# A minibinder against dihydrofolate reductase

The target is dihydrofolate reductase from Bacillaceae, the enzyme that reduces dihydrofolate to tetrahydrofolate.

Target sequence: MISLIAAHGRDFVIGKDNWMPWELPRDLQFFKNKTLGKTIVMGRKTFESFKKPLKDRHHIVLTRQTDFTYPGVDVYHDIDTLKHVLKARHDEIMVIGGGEIYEQFLPIADRLYITYIDAAFLGDTYFPNYREAGFVETLKKQGIKDSDNQYDYYFIQYDRQ

Starting binder, 81 residues: MVEELLEEFYELEEPTFEEARRYSELLAEELLREGASLREIARTAFRVLFNFVMHHSSEEEDEEALEAMAEVYRAYRRALQ

Folding the sequences together gives this model.
């Protein structure tokens, strides 16, 4: 089962300068809770932004950089090979970005975990437009808005029909 | 100096919550001395607490870390007045 997890603002903005354009601590907790104990799939830039592998998650990095290696990380250089391997698995695989990785996996994803932030941000990276990709909203929970989480935001699950 | 503090924090093998909070404070103080914007200070503090939550904290520690993030942001927002 292949799931994408992302937070995006209006117009599908996910990032600026290799970092989120918002501060939303409750989304951090949501991301950890959804990914902990699972296999996570990402691009090289996303992996390097962590500074080291995330605890208690198995890392798969997809990169064209043929000399990239990191202890305990599975590296793939060919998207079709990786897709074939992941489709043969029966656990939930979490695709965590960045934008190019989301674009590559959206056509085969079974589920989307979207944190929708109802605000405009300046950005340079985007989540692919999934509105006509065959997903149906199956769960929506309003995020807690308080002095530390100052946006209207929602945790939304989409499942492929 | 800021870069050195970030590198020191990222190299900690199993930082405690207290260490993460202390480094967030040290970075904020140094950024303020360097004339960084309040947004830059908040973003850097968030990155430290992000690293702690994602790499080291238990489920019980998550709520404490989120509260510490809130305290950092409230302090910087007060300074914005």
């Amino acid at each position: 089962m292949i799931s994408l997890i992302a937070a995006h603002g209006r117009d599908f903005v996910i990032g600026k300068d290799n970092w989120m354009p918002w501060e939303l601590p409750r989304d951090l907790q949501f991301f950890k809770n959804k990914t902990l104990g699972k296999t996570i799939v990402m691009g090289r830039k996303t992996f390097e932004s962590f500074k080291k592998p995330l605890k208690d998650r198995h890392h798969i990095v997809l990169t064209r950089q043929t000399d990239f290696t990191y202890p305990g990380v599975d590296v793939y250089h060919d998207i079709d090979t990786l897709k074939h391997v992941l489709k043969a698995r029966h656990d939930e695989i979490m695709v965590i970005g960045g934008g190019e990785i989301y674009e590559q996996f959206l056509p085969i994803a079974d589920r989307l975990y979207i944190t929708y932030i109802d605000a405009a941000f300046l950005g340079d990276t985007y989540f692919p437009n999934y509105r006509e990709a065959g997903f149906v909203e199956t769960l929506k929970k309003q995020g807690i808005k308080d002095s530390d989480n100052q946006y209207d935001y929602y945790f939304i699950q989409y499942d492929r029909q | 100096m800021v870069e050195e503090l970030l590198e020191e924090f990222y190299e900690l093998e199993e930082p405690t919550f207290e260490e993460a909070r202390r480094y967030s404070e040290l970075l904020a103080e140094e950024l303020l001395r360097e004339g960084a914007s309040l947004r830059e200070i908040a973003r850097t503090a968030f990155r430290v607490l992000f690293n702690f939550v994602m790499h080291h904290s238990s489920e019980e520690e998550d709520e404490e870390a989120l509260e510490a993030m809130a305290e950092v942001y409230r302090a910087y927002r007060r300074a914005l007045q």

The site on the target combines nonpolar residues (W19, P25, L28, F31, F50, L54) with charged ones (E23, R26, K32, K52, D148). The binder meets it mainly through helices 3 and 4. All structures and binding effects here come from computation rather than measurement. Each step alters the working design, meaning the best design so far.

## Helix 3 and the nonpolar patch

Q: Compare the M54L variant with the starting design: which is predicted to bind more tightly?

A: Neither; they look equivalent, so M54 stays. The methionine rests against target F31 and L54. Leucine does too, adds target L28 and F50, and keeps the backbone hydrogen bond to target R57. Touching more residues brings no evident benefit here.

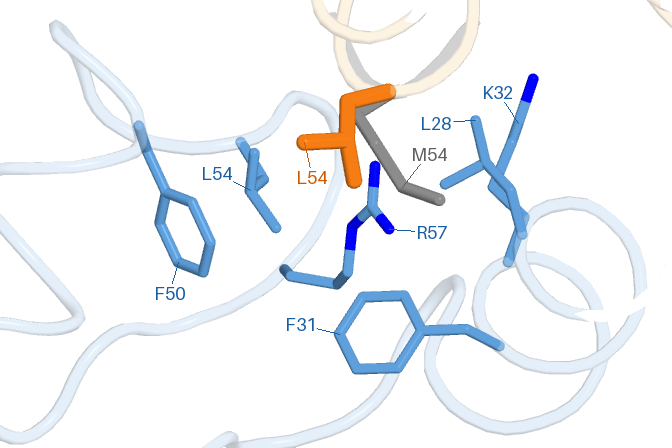
M54L among target L28, F31, F50 and L54, with the old side chain gray, the new one orange and target residues blue. Here and below, any dashes link polar atoms that lie close in one sampled model; only those that persist from model to model count as bonds in the text.

Q: Suppose the binder carries F50M. Is it expected to become a poorer binder?

A: Yes, a poorer one, and F50 stays. Its ring lies against target W19 and L28, whereas the methionine variant cannot be placed reliably on the target. A flexible chain may be a poor substitute for a broad ring here.

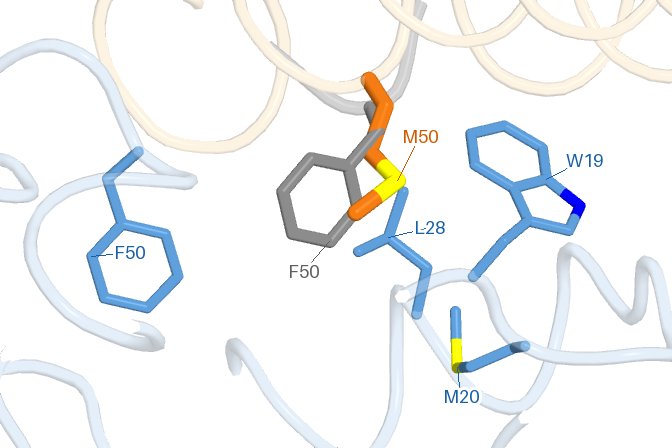
F50M beside target W19, M20, L28 and F50.

## Around the patch

Q: Is it true that E63D with Y73A leaves predicted binding unaffected?

A: Yes, essentially, and neither is kept. Binder E63 forms a salt bridge with target R26 and a hydrogen bond with Q29, while the shorter aspartate only grazes Q29. Alanine gives up Y73's faint contact with target E23. These contacts seem dispensable, though new packing by binder V53 and R77 may compensate.

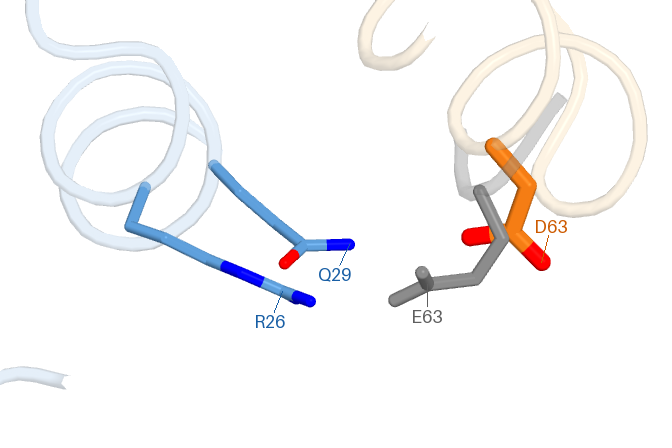
E63D beside target R26 and Q29.

Q: Which has the tighter modelled binding, the L12A variant or the working design?

A: Neither, so L12 stays. This binder loop residue hydrogen-bonds to target K52 through its backbone, while alanine merely brushes K52. The bond apparently contributes little.

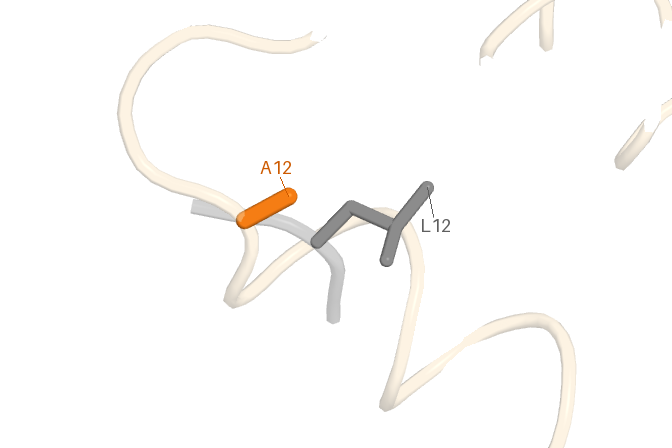
L12A, with no target residue near enough to be drawn.

Q: Suppose R43N is present. Does predicted binding suffer?

A: No, it is about as good as before, and R43 stays. The arginine only skims target W19, and asparagine makes no lasting contact, so there is probably little to lose.

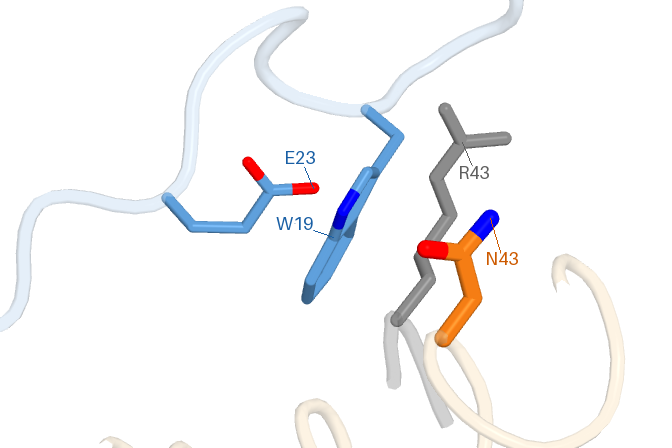
R43N near target W19 and E23.

Q: Is it true that N51L with E63Y leaves computed binding unaffected?

A: Yes, essentially; the pair is set aside. Binder position 51 remains at the fringe of target F50, with leucine also grazing S49. Tyrosine loses E63's bonds to target R26 and Q29, again suggesting that the binder can do without them.

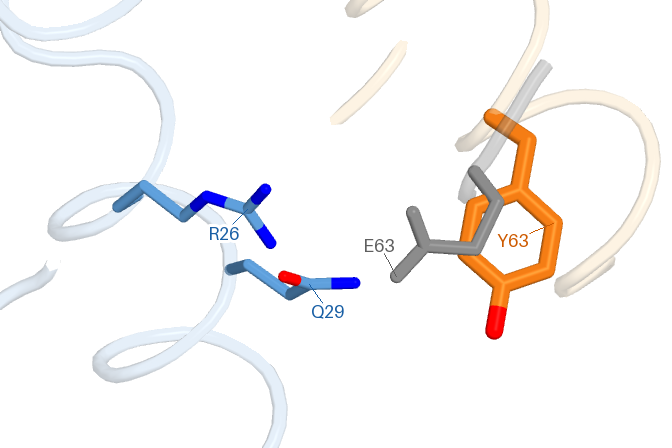
E63Y beside target R26 and Q29.

Q: Compare the F46L variant with the working design: which is expected to bind more tightly?

A: They look equivalent, and F46 stays. The ring lies against target E23, whereas leucine just reaches W19. Binder V53 gains packing on target L28, which may offset the loss.

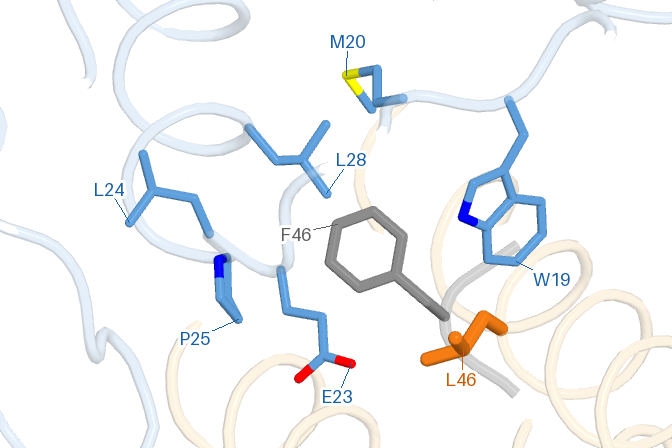
F46L near target W19, E23, P25 and L28.

## Helix 4 and the target helix

Q: Suppose L66I and Y73Q are present. Is this a poorer binder in the prediction?

A: No, a better one, and both enter the working design. Binder L66 contacts target P25 and Q29; isoleucine, branching nearer the backbone, adds R26. Position 73 trades a faint contact with target E23 for one with D148. Elsewhere, binder E13 and E14 engage target K52 and K55, and binder R39 pairs with target E23. Neither change can be credited alone.

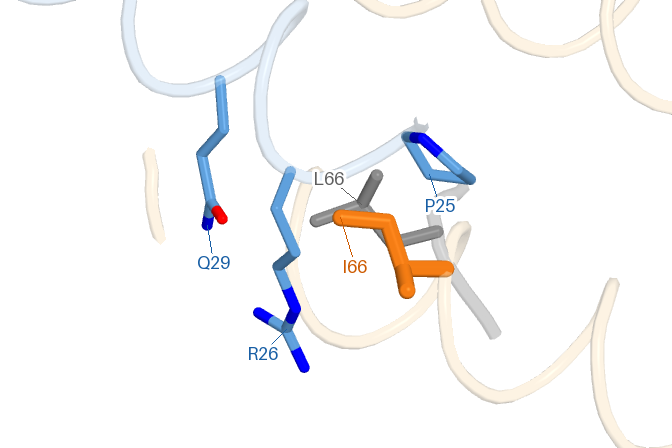
L66I beside target P25, R26 and Q29.

Q: Is it true that A70E leaves binding unaffected?

A: No, predicted binding rises, and A70E is kept. Alanine sits against target D148, while glutamate lies on P25 and forms a salt bridge with R26. That pairing plausibly outweighs repulsion from nearby target D146. The binder also shifts: its S57 hydrogen-bonds to target K32 and its M69 meets target L28, while its E13 and E14 lose their hold on target K52 and K55.

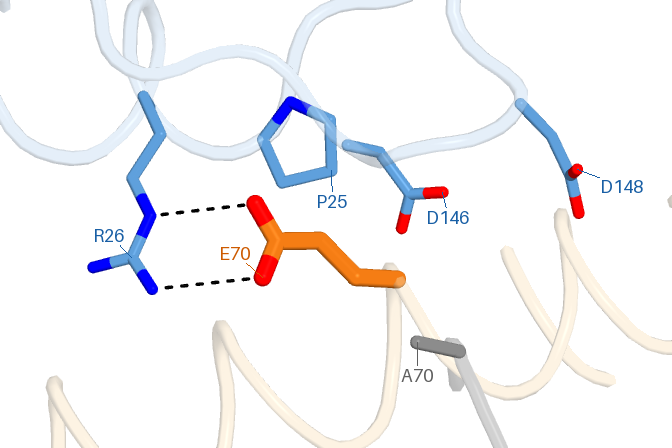
A70E among target P25, R26, D146 and D148.

Q: Suppose D62W is present. Does modelled binding weaken?

A: Yes, so D62 stays. Aspartate both touches target K32 and pairs with its charge. Tryptophan spreads over target K32, N33 and L36 but cannot form the salt bridge, which seems worth more than the added surface.

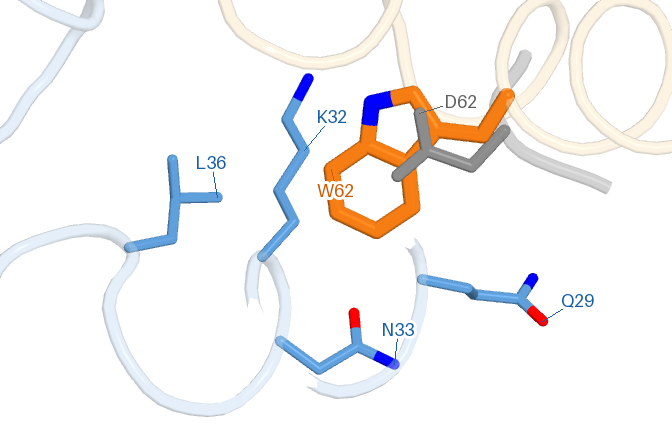
D62W beside target Q29, K32, N33 and L36.

## Helix 3 and its neighbors

Q: Compare M54L, made in the present working design, with that design: which is predicted to bind more tightly?

A: The M54L variant, which is carried forward. Methionine now touches target L28, F31, F50 and L54. Leucine keeps all but F50, along with the backbone bond to target R57. Farther off, binder R78 gains a salt bridge with target D148, and binder R47 leaves target W19. The local contacts do not explain the gain. Since the same change is neutral in the starting design, its value appears to depend on the surrounding interface.

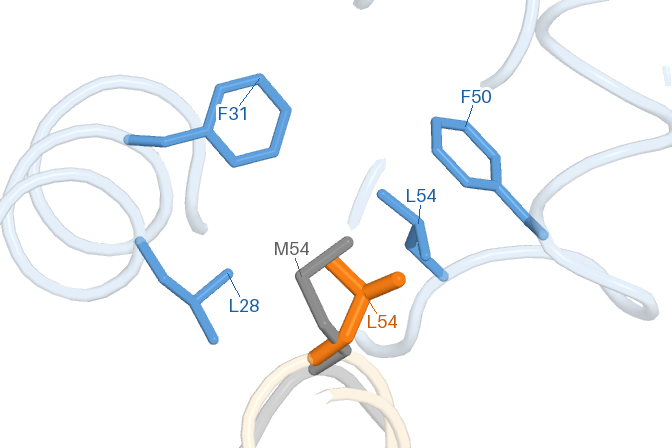
M54L among target L28, F31, F50 and L54.

Q: Suppose F46M is present. Is poorer binding expected?

A: No, it is about as good as before, and F46 stays. The ring now covers target W19, E23 and P25, while methionine only skims the latter two. As with leucine, losing the ring's contacts seems to cost little.

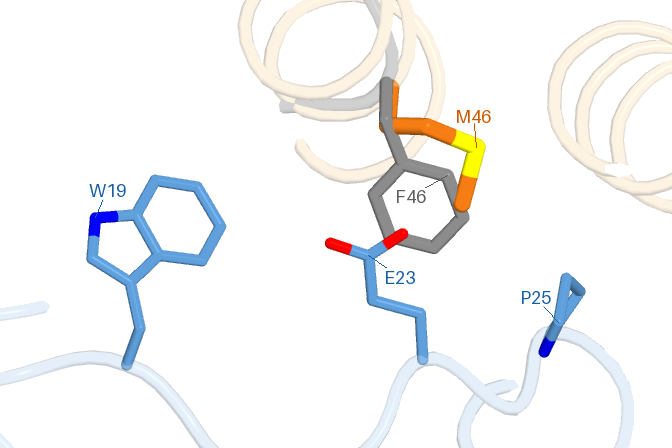
F46M beside target W19, E23 and P25.

Q: Is it true that S57N leaves binding unaffected?

A: No, computed binding drops, and S57 stays. This binder loop serine hydrogen-bonds to target K32 through both backbone and side chain. Asparagine bonds to target D56 instead. Binder D62 also loses packing on K32, and binder H56 loses its bond to target K52. The larger side chain probably disrupts this polar network, despite new packing elsewhere.

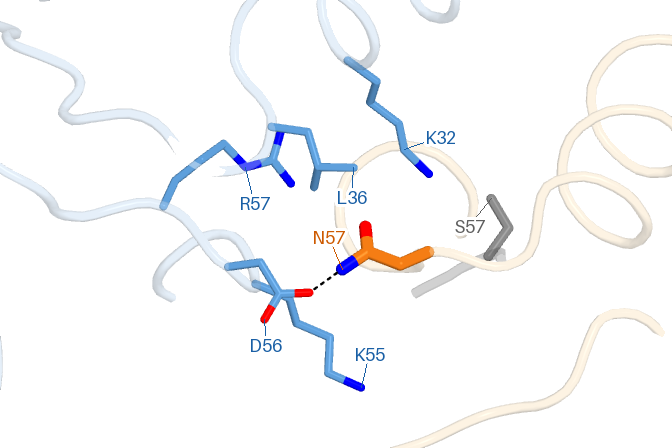
S57N near target K32, D56 and R57, with the old binder laid onto the new pose.

Q: Compare the variant carrying V53F and E70S with the working design: which is predicted to bind more tightly?

A: The working design, by a wide margin, so both changes are dropped. Phenylalanine keeps valine's contact with target L28 and backbone bond to K32, and adds packing on K32. Serine touches target D148 but gives up glutamate's contact with P25 and salt bridge with R26. Bonds from binder H56, S57 and R74 also disappear. Lost charge pairing, added bulk or both could be responsible.

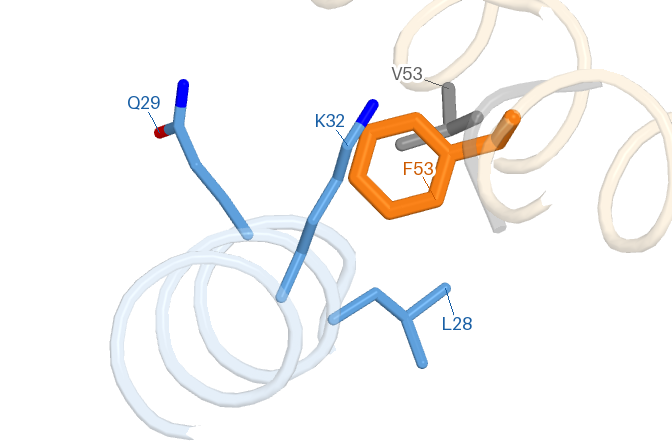
V53F beside target L28, Q29 and K32.

Q: Suppose S24A and N51H are present. Does the design become a poorer binder?

A: No, it is predicted to be a better one, and both are kept. Binder position 24, in helix 2, makes no lasting target contact either way. N51 has none either, but histidine settles against target K51. That contact is a plausible cause, though alanine may also steady its helix, and the step does not separate the two.

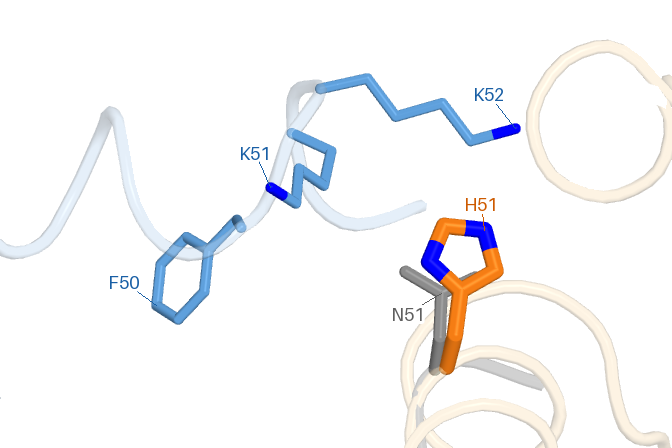
N51H beside target F50, K51 and K52.

## The whole interface

The best design carries S24A, N51H, M54L, L66I, A70E and Y73Q. It is predicted to bind far better than the start, and its interface is modelled with confidence.

Final sequence: MVEELLEEFYELEEPTFEEARRYAELLAEELLREGASLREIARTAFRVLFHFVLHHSSEEEDEEAIEAMEEVQRAYRRALQ

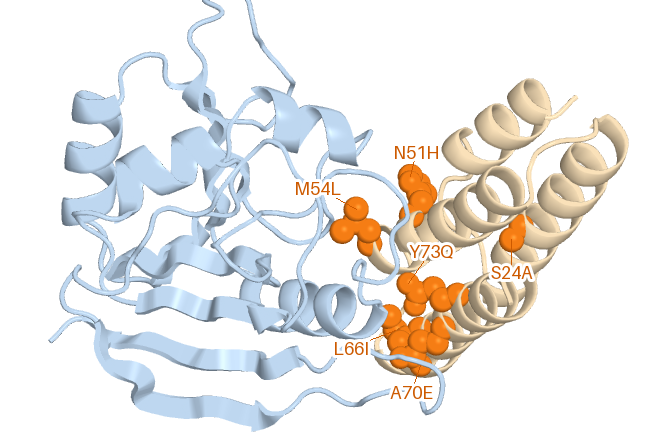
The final complex, with the target pale blue, the binder pale orange and side chains that differ from the start as orange spheres.

The predictions favor a nonpolar helix 3 face over target L28 and L54, with an aromatic ring at binder position 50, a compact valine at 53 and, in the later interface, leucine at 54. Binder H55 and H56 contact the target around K52, though neither is tested. Beside this patch, the predictions favor acidic binder residues facing the target's basic ones, D62 for K32 and E70 for R26, with the small S57 also bonding to K32. Binder I66 with Q73, and H51 with A24, are supported only as pairs.

Binder positions 12, 43, 46 and 63 tolerate the replacements tried. The predictions advise against methionine at 50, asparagine at 57, tryptophan at 62, and phenylalanine at 53 combined with serine at 70.